Side-chain changes in a minibinder for a DUF3024 protein

A glutamate near the N terminus stands out on this target, a DUF3024 domain-containing protein from Chloroflexota. It sits at one end of a helical face made largely of aliphatic side chains and threonine, against which a 64-residue minibinder lays three helices.

Target sequence: MNPTEYLIVIKTTIVANPIIASHQITRQRSSDYDAYIRVIASFIDNSRLEIMEYARITVEDDMELTRYSYHWMDSDNNLLIRWDNAEHYPDLPNFPYHLHDGDEKNVVPGEPMNISRVLDLIAERLEK

Starting binder: MPRSYRPFSRSFRRIIARTASRFLKRNSGRAKSRRTRIKLALFQAALDGDEERFYEILDRHFAA

Here is the predicted structure of the unmutated complex.
């Protein structure tokens, strides 16, 4: 998979997802070596997800998601959850993977994330 | 217009076909909006391996 194809996987994942009411790609860029995309997705409950992904080619036809931020917020822009891997919390278990749960200052250990996993977690929350 | 796209890589084809199959199954047998019909055409082109049609639909309707 090349960087251009990686962007298309992100776009088609969004287009195919049943809880996304609308989306806007606010930035996208690719080269022979990397891909960057920002998307804001609005869900059927009027909550929103700001998506940022930076991925690099590591070997021929192989892409690695190296940086991400998935910022989920309610209709008033209050933080619900943000999943990210920014290297700010080296003492947390499972560094660099973490999430901010309900409050920017409430940082807890996380797991490696991708867009499909985040959308599945949000879908589970919306089914309640 | 000549396409500037490379043929689908093997891993891309596998991933896009999975996404397309799930979408088509979820949307079978229902009355469809125009937007959903465009998505169905996109994902059917992916499953058919019709790369030219896939990119044509993607670029026309989902570029931004």
């Amino acid at each position: 998979m090349n960087p251009t194809e990686y962007l298309i996987v992100i776009k088609t994942t969004i287009v195919a997802n049943p809880i996304i009411a609308s989306h806007q790609i606010t930035r996208q860029r690719s080269s022979d070596y990397d891909a960057y995309i920002r998307v804001i997705a609005s869900f059927i409950d009027n909550s929103r997800l700001e998506i940022m992904e930076y991925a690099r080619i590591t070997v021929e036809d192989d892409m690695e998601l190296t940086r991400y931020s998935y910022h989920w917020m309610d209709s008033d822009n209050n933080l619900l959850i943000r999943w990210d891997n920014a290297e700010h919390y080296p003492d947390l278990p499972n560094f660099p993977y973490h999430l901010h749960d309900g409050d920017e200052k409430n940082v807890v250990p996380g797991e490696p994330m991708n867009i499909s996993r985040v959308l599945d977690l949000i879908a589970e929350r919306l089914e309640k | 217009m000549p396409r500037s796209y490379r043929p689908f890589s093997r891993s891309f084809r596998r991933i896009i076909a999975r996404t397309a199959s799930r979408f088509l199954k979820r949307n079978s047998g229902r009355a469809k909006s125009r937007r959903t019909r465009i998505k169905l055409a996109l994902f059917q082109a992916a499953l058919d391996g019709d790369e030219e049609r896939f990119y044509e639909i993607l670029d026309r309707h989902f570029a931004a």

All structures and binding outcomes here are computed, not measured. Each mutant is made from and compared with the template, meaning the best design so far, initially the starting binder. Residues belong to the binder unless marked as the target's.

1. Does binding get worse or better with F8→Y? Result: most likely neither, by prediction. Loop residue F8 only grazes target E5, whereas tyrosine rests against it. Elsewhere, I16 gains contact with target V9 and F62 with target H23, while S11 loses its hydrogen bond to the backbone of target M1. The gains and the loss may offset each other, and the template stays.

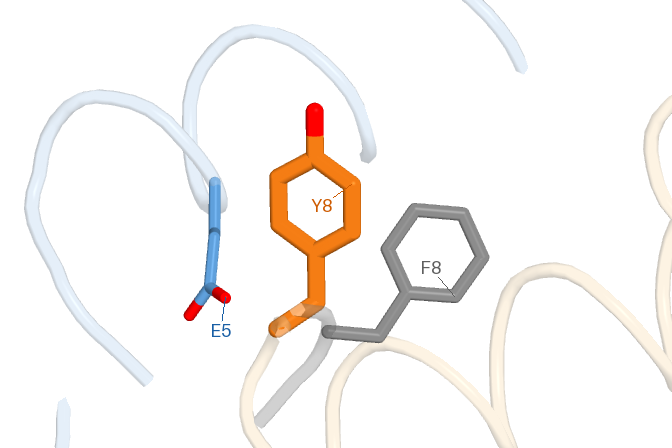
F8→Y beside target E5, with the old side chain gray, the new one orange and target residues blue. Throughout, dashed lines are the polar contacts of just the one model drawn; the text follows the consensus of the predictions, so the two can differ.

2. Is I16→H/R26→W beneficial, detrimental or neutral? Result: predicted to be strongly detrimental. In the template these helix 1 residues lie against target T12 and P18, respectively. The mutant cannot be placed reliably on the target. A polar ring replacing isoleucine could spoil the packing, as could a bulky tryptophan replacing flexible arginine, but the pair does not separate their effects.

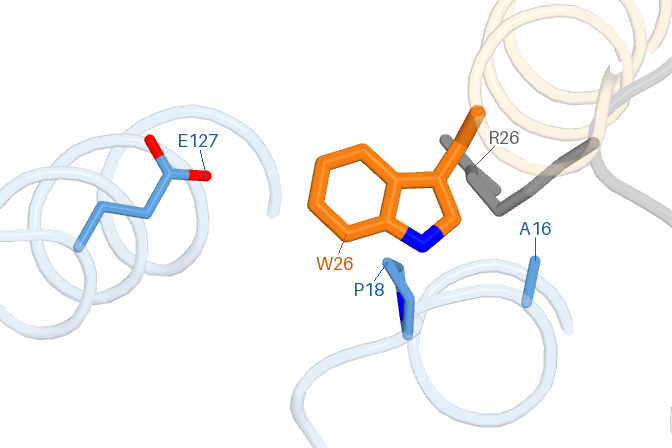
R26→W with target A16, P18 and E127.

3. Does Y55→M/F62→R make this a weaker binder? Result: yes, weaker in the prediction. Both changes are in helix 3. Methionine keeps the tyrosine's contact with target I8, but arginine gives up the phenylalanine's packing against target V15 and only brushes target H23. The hydrogen bonds from S11 and A63 also go. Losing nonpolar cover over the valine is a plausible cost, though neither change is tested alone.

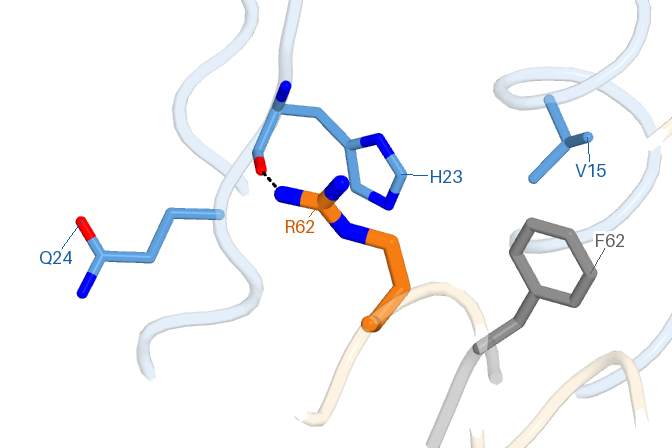
F62→R with target V15, H23 and Q24.

4. How does binding shift, if at all, with F54→M/L58→M? Result: predicted binding shifts sharply downward. Both helix 3 residues originally press against target I8. M54 scarcely reaches it, and M58 settles against target K11 and T12 instead, while S11 and A63 lose their hydrogen bonds. Methionine is still nonpolar, which suggests that side-chain shape matters around target I8.

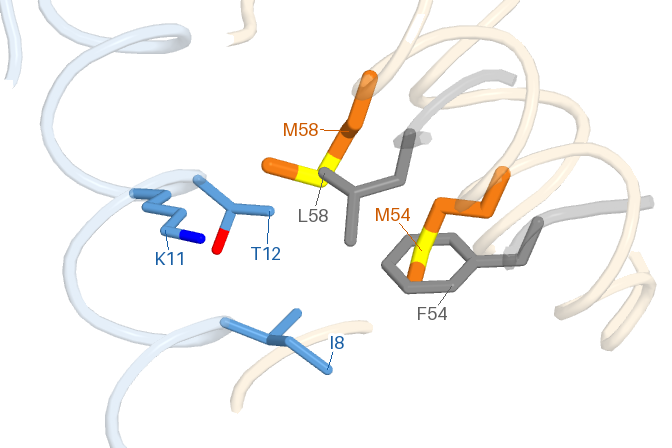
F54→M/L58→M with target I8, K11 and T12.

5. Is binding worse or better with F43→E/L58→K? Result: much worse, the prediction says. F43 in helix 2 spans target T12, V15 and A16, and L58 meets target I8. No dependable bound arrangement emerges for the mutant. Burying charges against this mostly nonpolar surface would strip them of water with little in return, a likely explanation for the pair's effect.

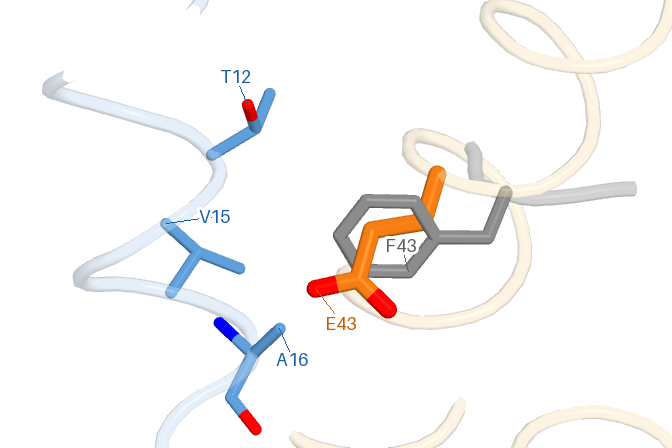
F43→E laid onto the template's pose, with target T12, V15 and A16.

6. Which label fits F8→R/F54→M: beneficial, detrimental or neutral? Result: neutral, as modelled, so the template stays. Arginine turns a glancing contact with target E5 into packing and a salt bridge, while M54 again falls short of packing against target I8. Either the salt bridge compensates, or F54→M costs little when L58 remains in place.

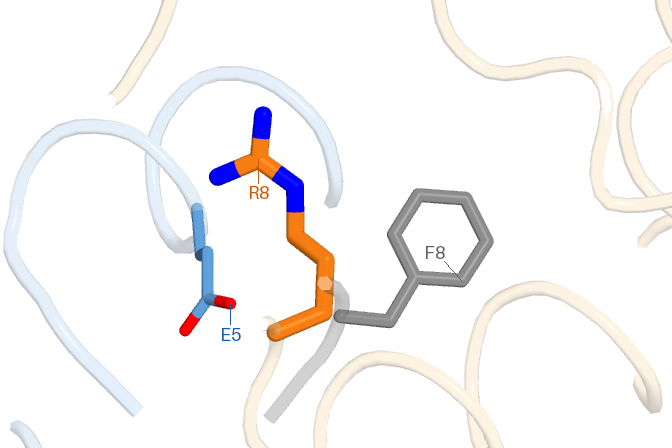
F8→R with target E5.

7. Is the binder weaker with S9→M? Result: yes, predicted to be far weaker. Loop residue S9 hydrogen-bonds to target E5 through both its backbone and its hydroxyl. With methionine, the binder's position becomes uncertain. This single change suggests that the site needs a small hydrogen-bond donor close to the carboxylate, a role that a long nonpolar side chain cannot fill.

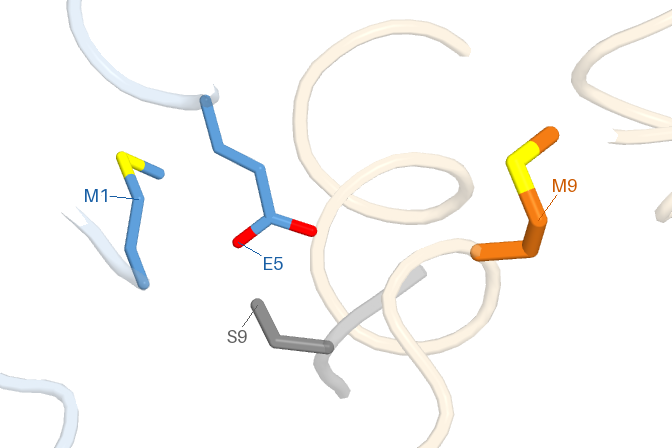
S9→M laid onto the template's pose, with target M1 and E5.

8. Which way, if any, does binding shift with R26→F? Result: steeply downward in the prediction. R26 leans on target P18, in a loop, whereas phenylalanine finds no lasting contact. A new contact between F54 and target T12 does not rescue the mutant. The rigid, hydrophobic ring may be poorly suited to this edge of the interface.

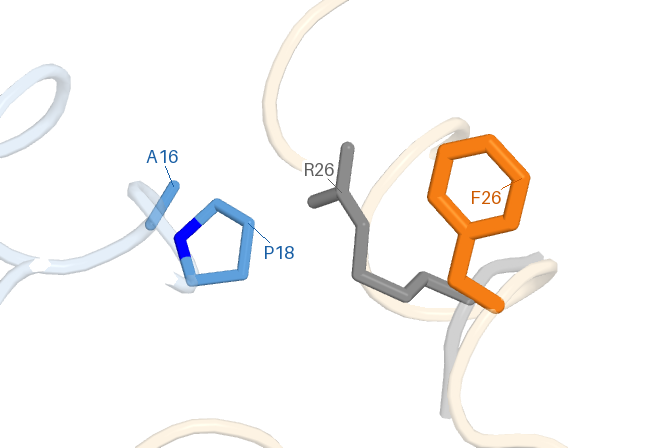
R26→F with target A16 and P18.

9. Does R26→D/A64→L make binding worse or better? Result: neither, as computed, and the template is kept. Aspartate also loses target P18, while the terminal residue trades faint contacts with target H23 and I25 for equally faint ones with target K11 and Q28. Unless leucine compensates, losing the proline contact cannot by itself explain mutant 8. Position 26 may simply tolerate polar side chains better than aromatic ones.

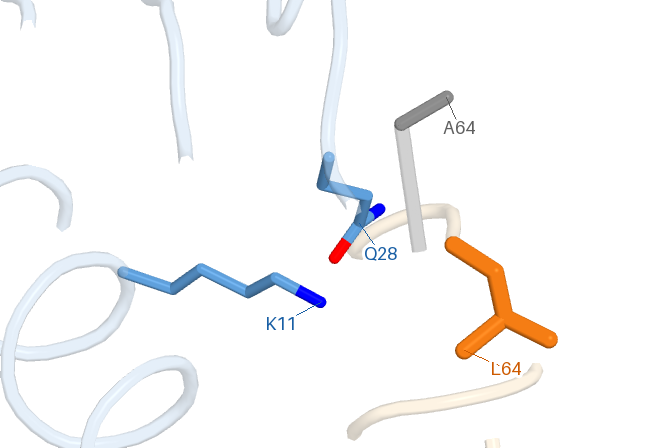
A64→L with target K11 and Q28, the old binder laid onto the new pose.

10. Would you call I15→V/L42→Y beneficial, detrimental or neutral? Result: beneficial, by prediction. In helix 1, the smaller valine keeps the contacts with target M1 and V9. In helix 2, L42 has no stable partner, but tyrosine both packs against target T12 and hydrogen-bonds to it. I16 adds contact with target V9 and the A63 backbone bonds to target K11, while Y55 leaves target I8. The tyrosine's contacts are an appealing explanation, though the changes come together. Both enter the template.

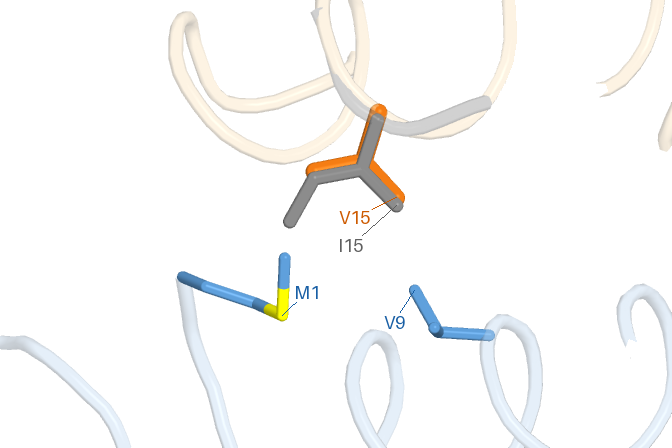
I15→V with target M1 and V9.

11. Does F8→D/F43→R weaken the new template? Result: yes, predicted binding is much weaker. The mutant has no trustworthy placement. Aspartate brings a negative charge near target E5, and arginine removes the ring covering target T12, V15 and A16. Both charge signs have now fared poorly at position 43, although each comes with a second change.

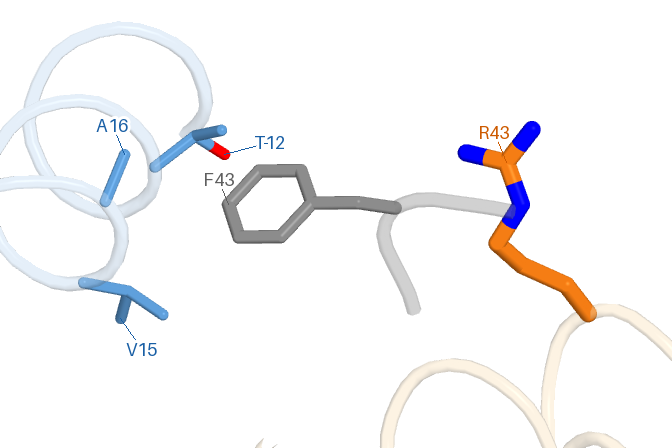
F43→R laid onto the template's pose, with target T12, V15 and A16.

12. How, if at all, does R35→I/F43→Y move binding? Result: it is predicted to move far downward. R35 in helix 2 has no persistent target contact, and the mutant's docking is too uncertain to read. An added hydroxyl may fit badly where F43 meets target T12, V15 and A16, but an indirect effect of R35→I remains possible.

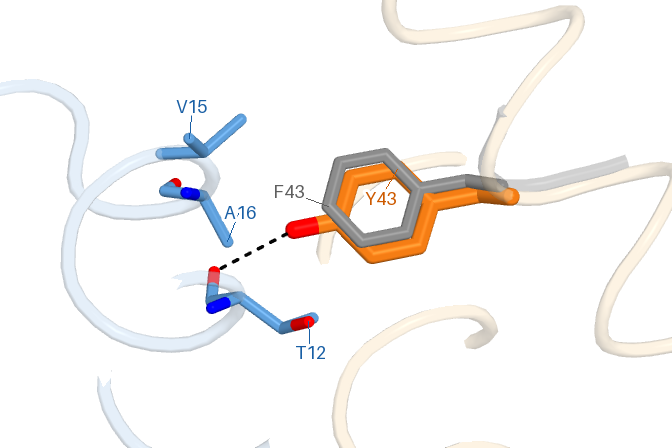
F43→Y with target T12, V15 and A16.

13. Does binding get worse or better with F12→K? Result: far worse, as modelled. From helix 1, F12 nestles among target M1, E5, I8 and V9. Lysine could in principle pair with the glutamate, yet no convincing complex results. The ring's broad nonpolar surface appears to matter more here than a complementary charge.

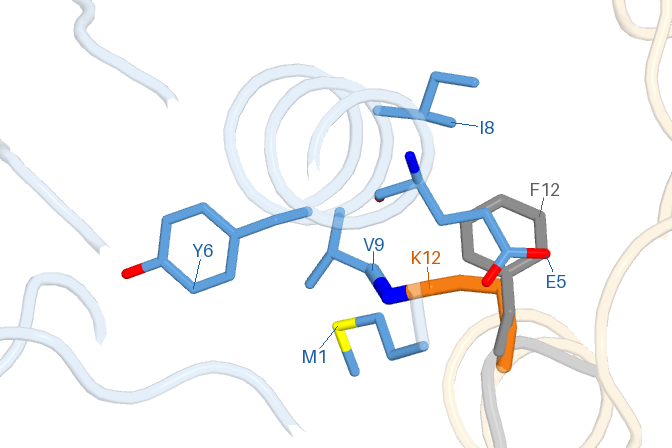
F12→K with target M1, E5, Y6, I8 and V9.

14. Is Y42→F beneficial, detrimental or neutral? Result: detrimental in the prediction. Removing just the hydroxyl ends the hydrogen bond to target T12 and leaves the ring hardly touching it. V15 also loses target M1, and A63 its bond to target K11. This isolates the hydroxyl as useful, probably because it holds the ring against the threonine, so Y42 stays.

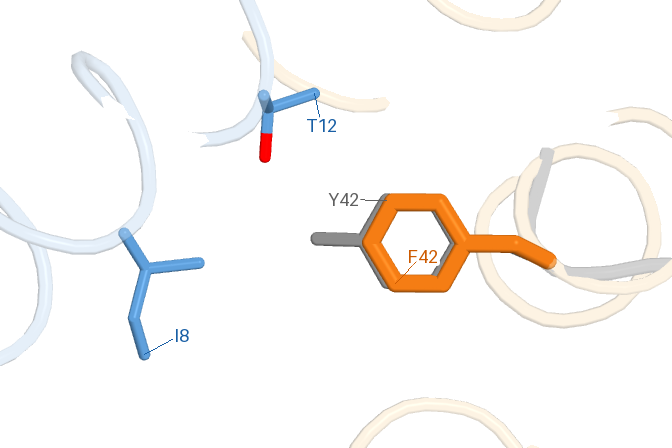
Y42→F with target I8 and T12.

15. Does A63→D/A64→L give a weaker binder? Result: yes, it is expected to bind more weakly. In the C-terminal loop, the A63 backbone hydrogen-bonds to target K11 and Q28. D63 only skims these residues and forms no salt bridge, although L64 now packs against target K11. Since A64→L also appears in neutral mutant 9, suspicion falls on the aspartate, without proof.

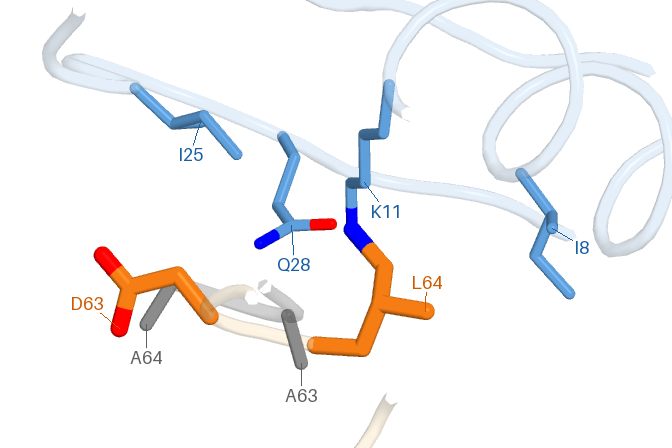
A63→D/A64→L with target I8, K11, I25 and Q28.

16. What shift in binding, if any, follows I16→Q? Result: a large predicted shift downward. I16 lies against target V9 and T12, and with glutamine the binder finds no well-defined position. A polar amide presumably cannot replace that branched hydrocarbon surface, a reading that also fits the histidine in mutant 2.

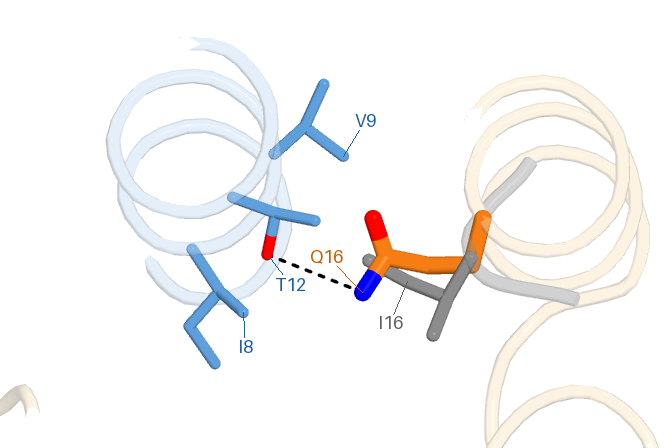
I16→Q with target I8, V9 and T12.

17. Is binding worse or better with T19→I? Result: better, most likely, according to the prediction. T19 in helix 1 makes only light contact with target T12 and A16, whereas isoleucine packs against T12. It keeps threonine's branching but replaces the hydroxyl with an ethyl group, which probably fills spare room at the interface. The change is kept.

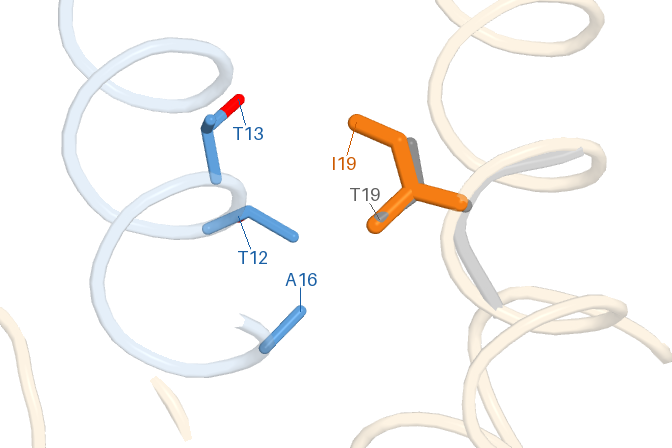
T19→I with target T12, T13 and A16.

The best design overall is I15→V/T19→I/L42→Y, which has a confidently modelled interface and is predicted to bind better than the starting binder.

Final sequence: MPRSYRPFSRSFRRVIARIASRFLKRNSGRAKSRRTRIKLAYFQAALDGDEERFYEILDRHFAA

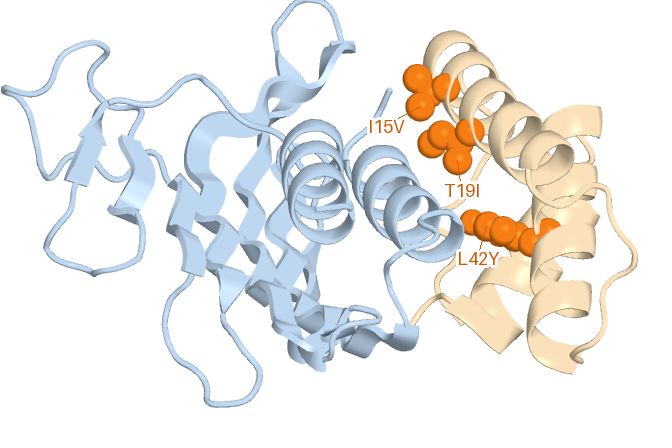
The final complex, with the target pale blue, the binder pale orange and the side chains changed from the start as orange spheres.

The predictions favor nonpolar cover along the target helix: F12 and V15 over target M1 and V9, I16 and I19 against target T12, F43 and F62 around target V15, and F54 and L58 on target I8. They also favor a few well-placed hydrogen bonds, from serine at 9 to target E5, from tyrosine at 42 to target T12, and from the A63 backbone to target K11 and Q28. Extra contact with target E5 from position 8 brings no evident gain.

Single changes argue against lysine at 12, glutamine at 16, methionine at 9 and phenylalanine at 26 or 42. Paired changes suggest, less firmly, avoiding charges at 43, 58, 62 and 63, tyrosine at 43, and methionines at both 54 and 58.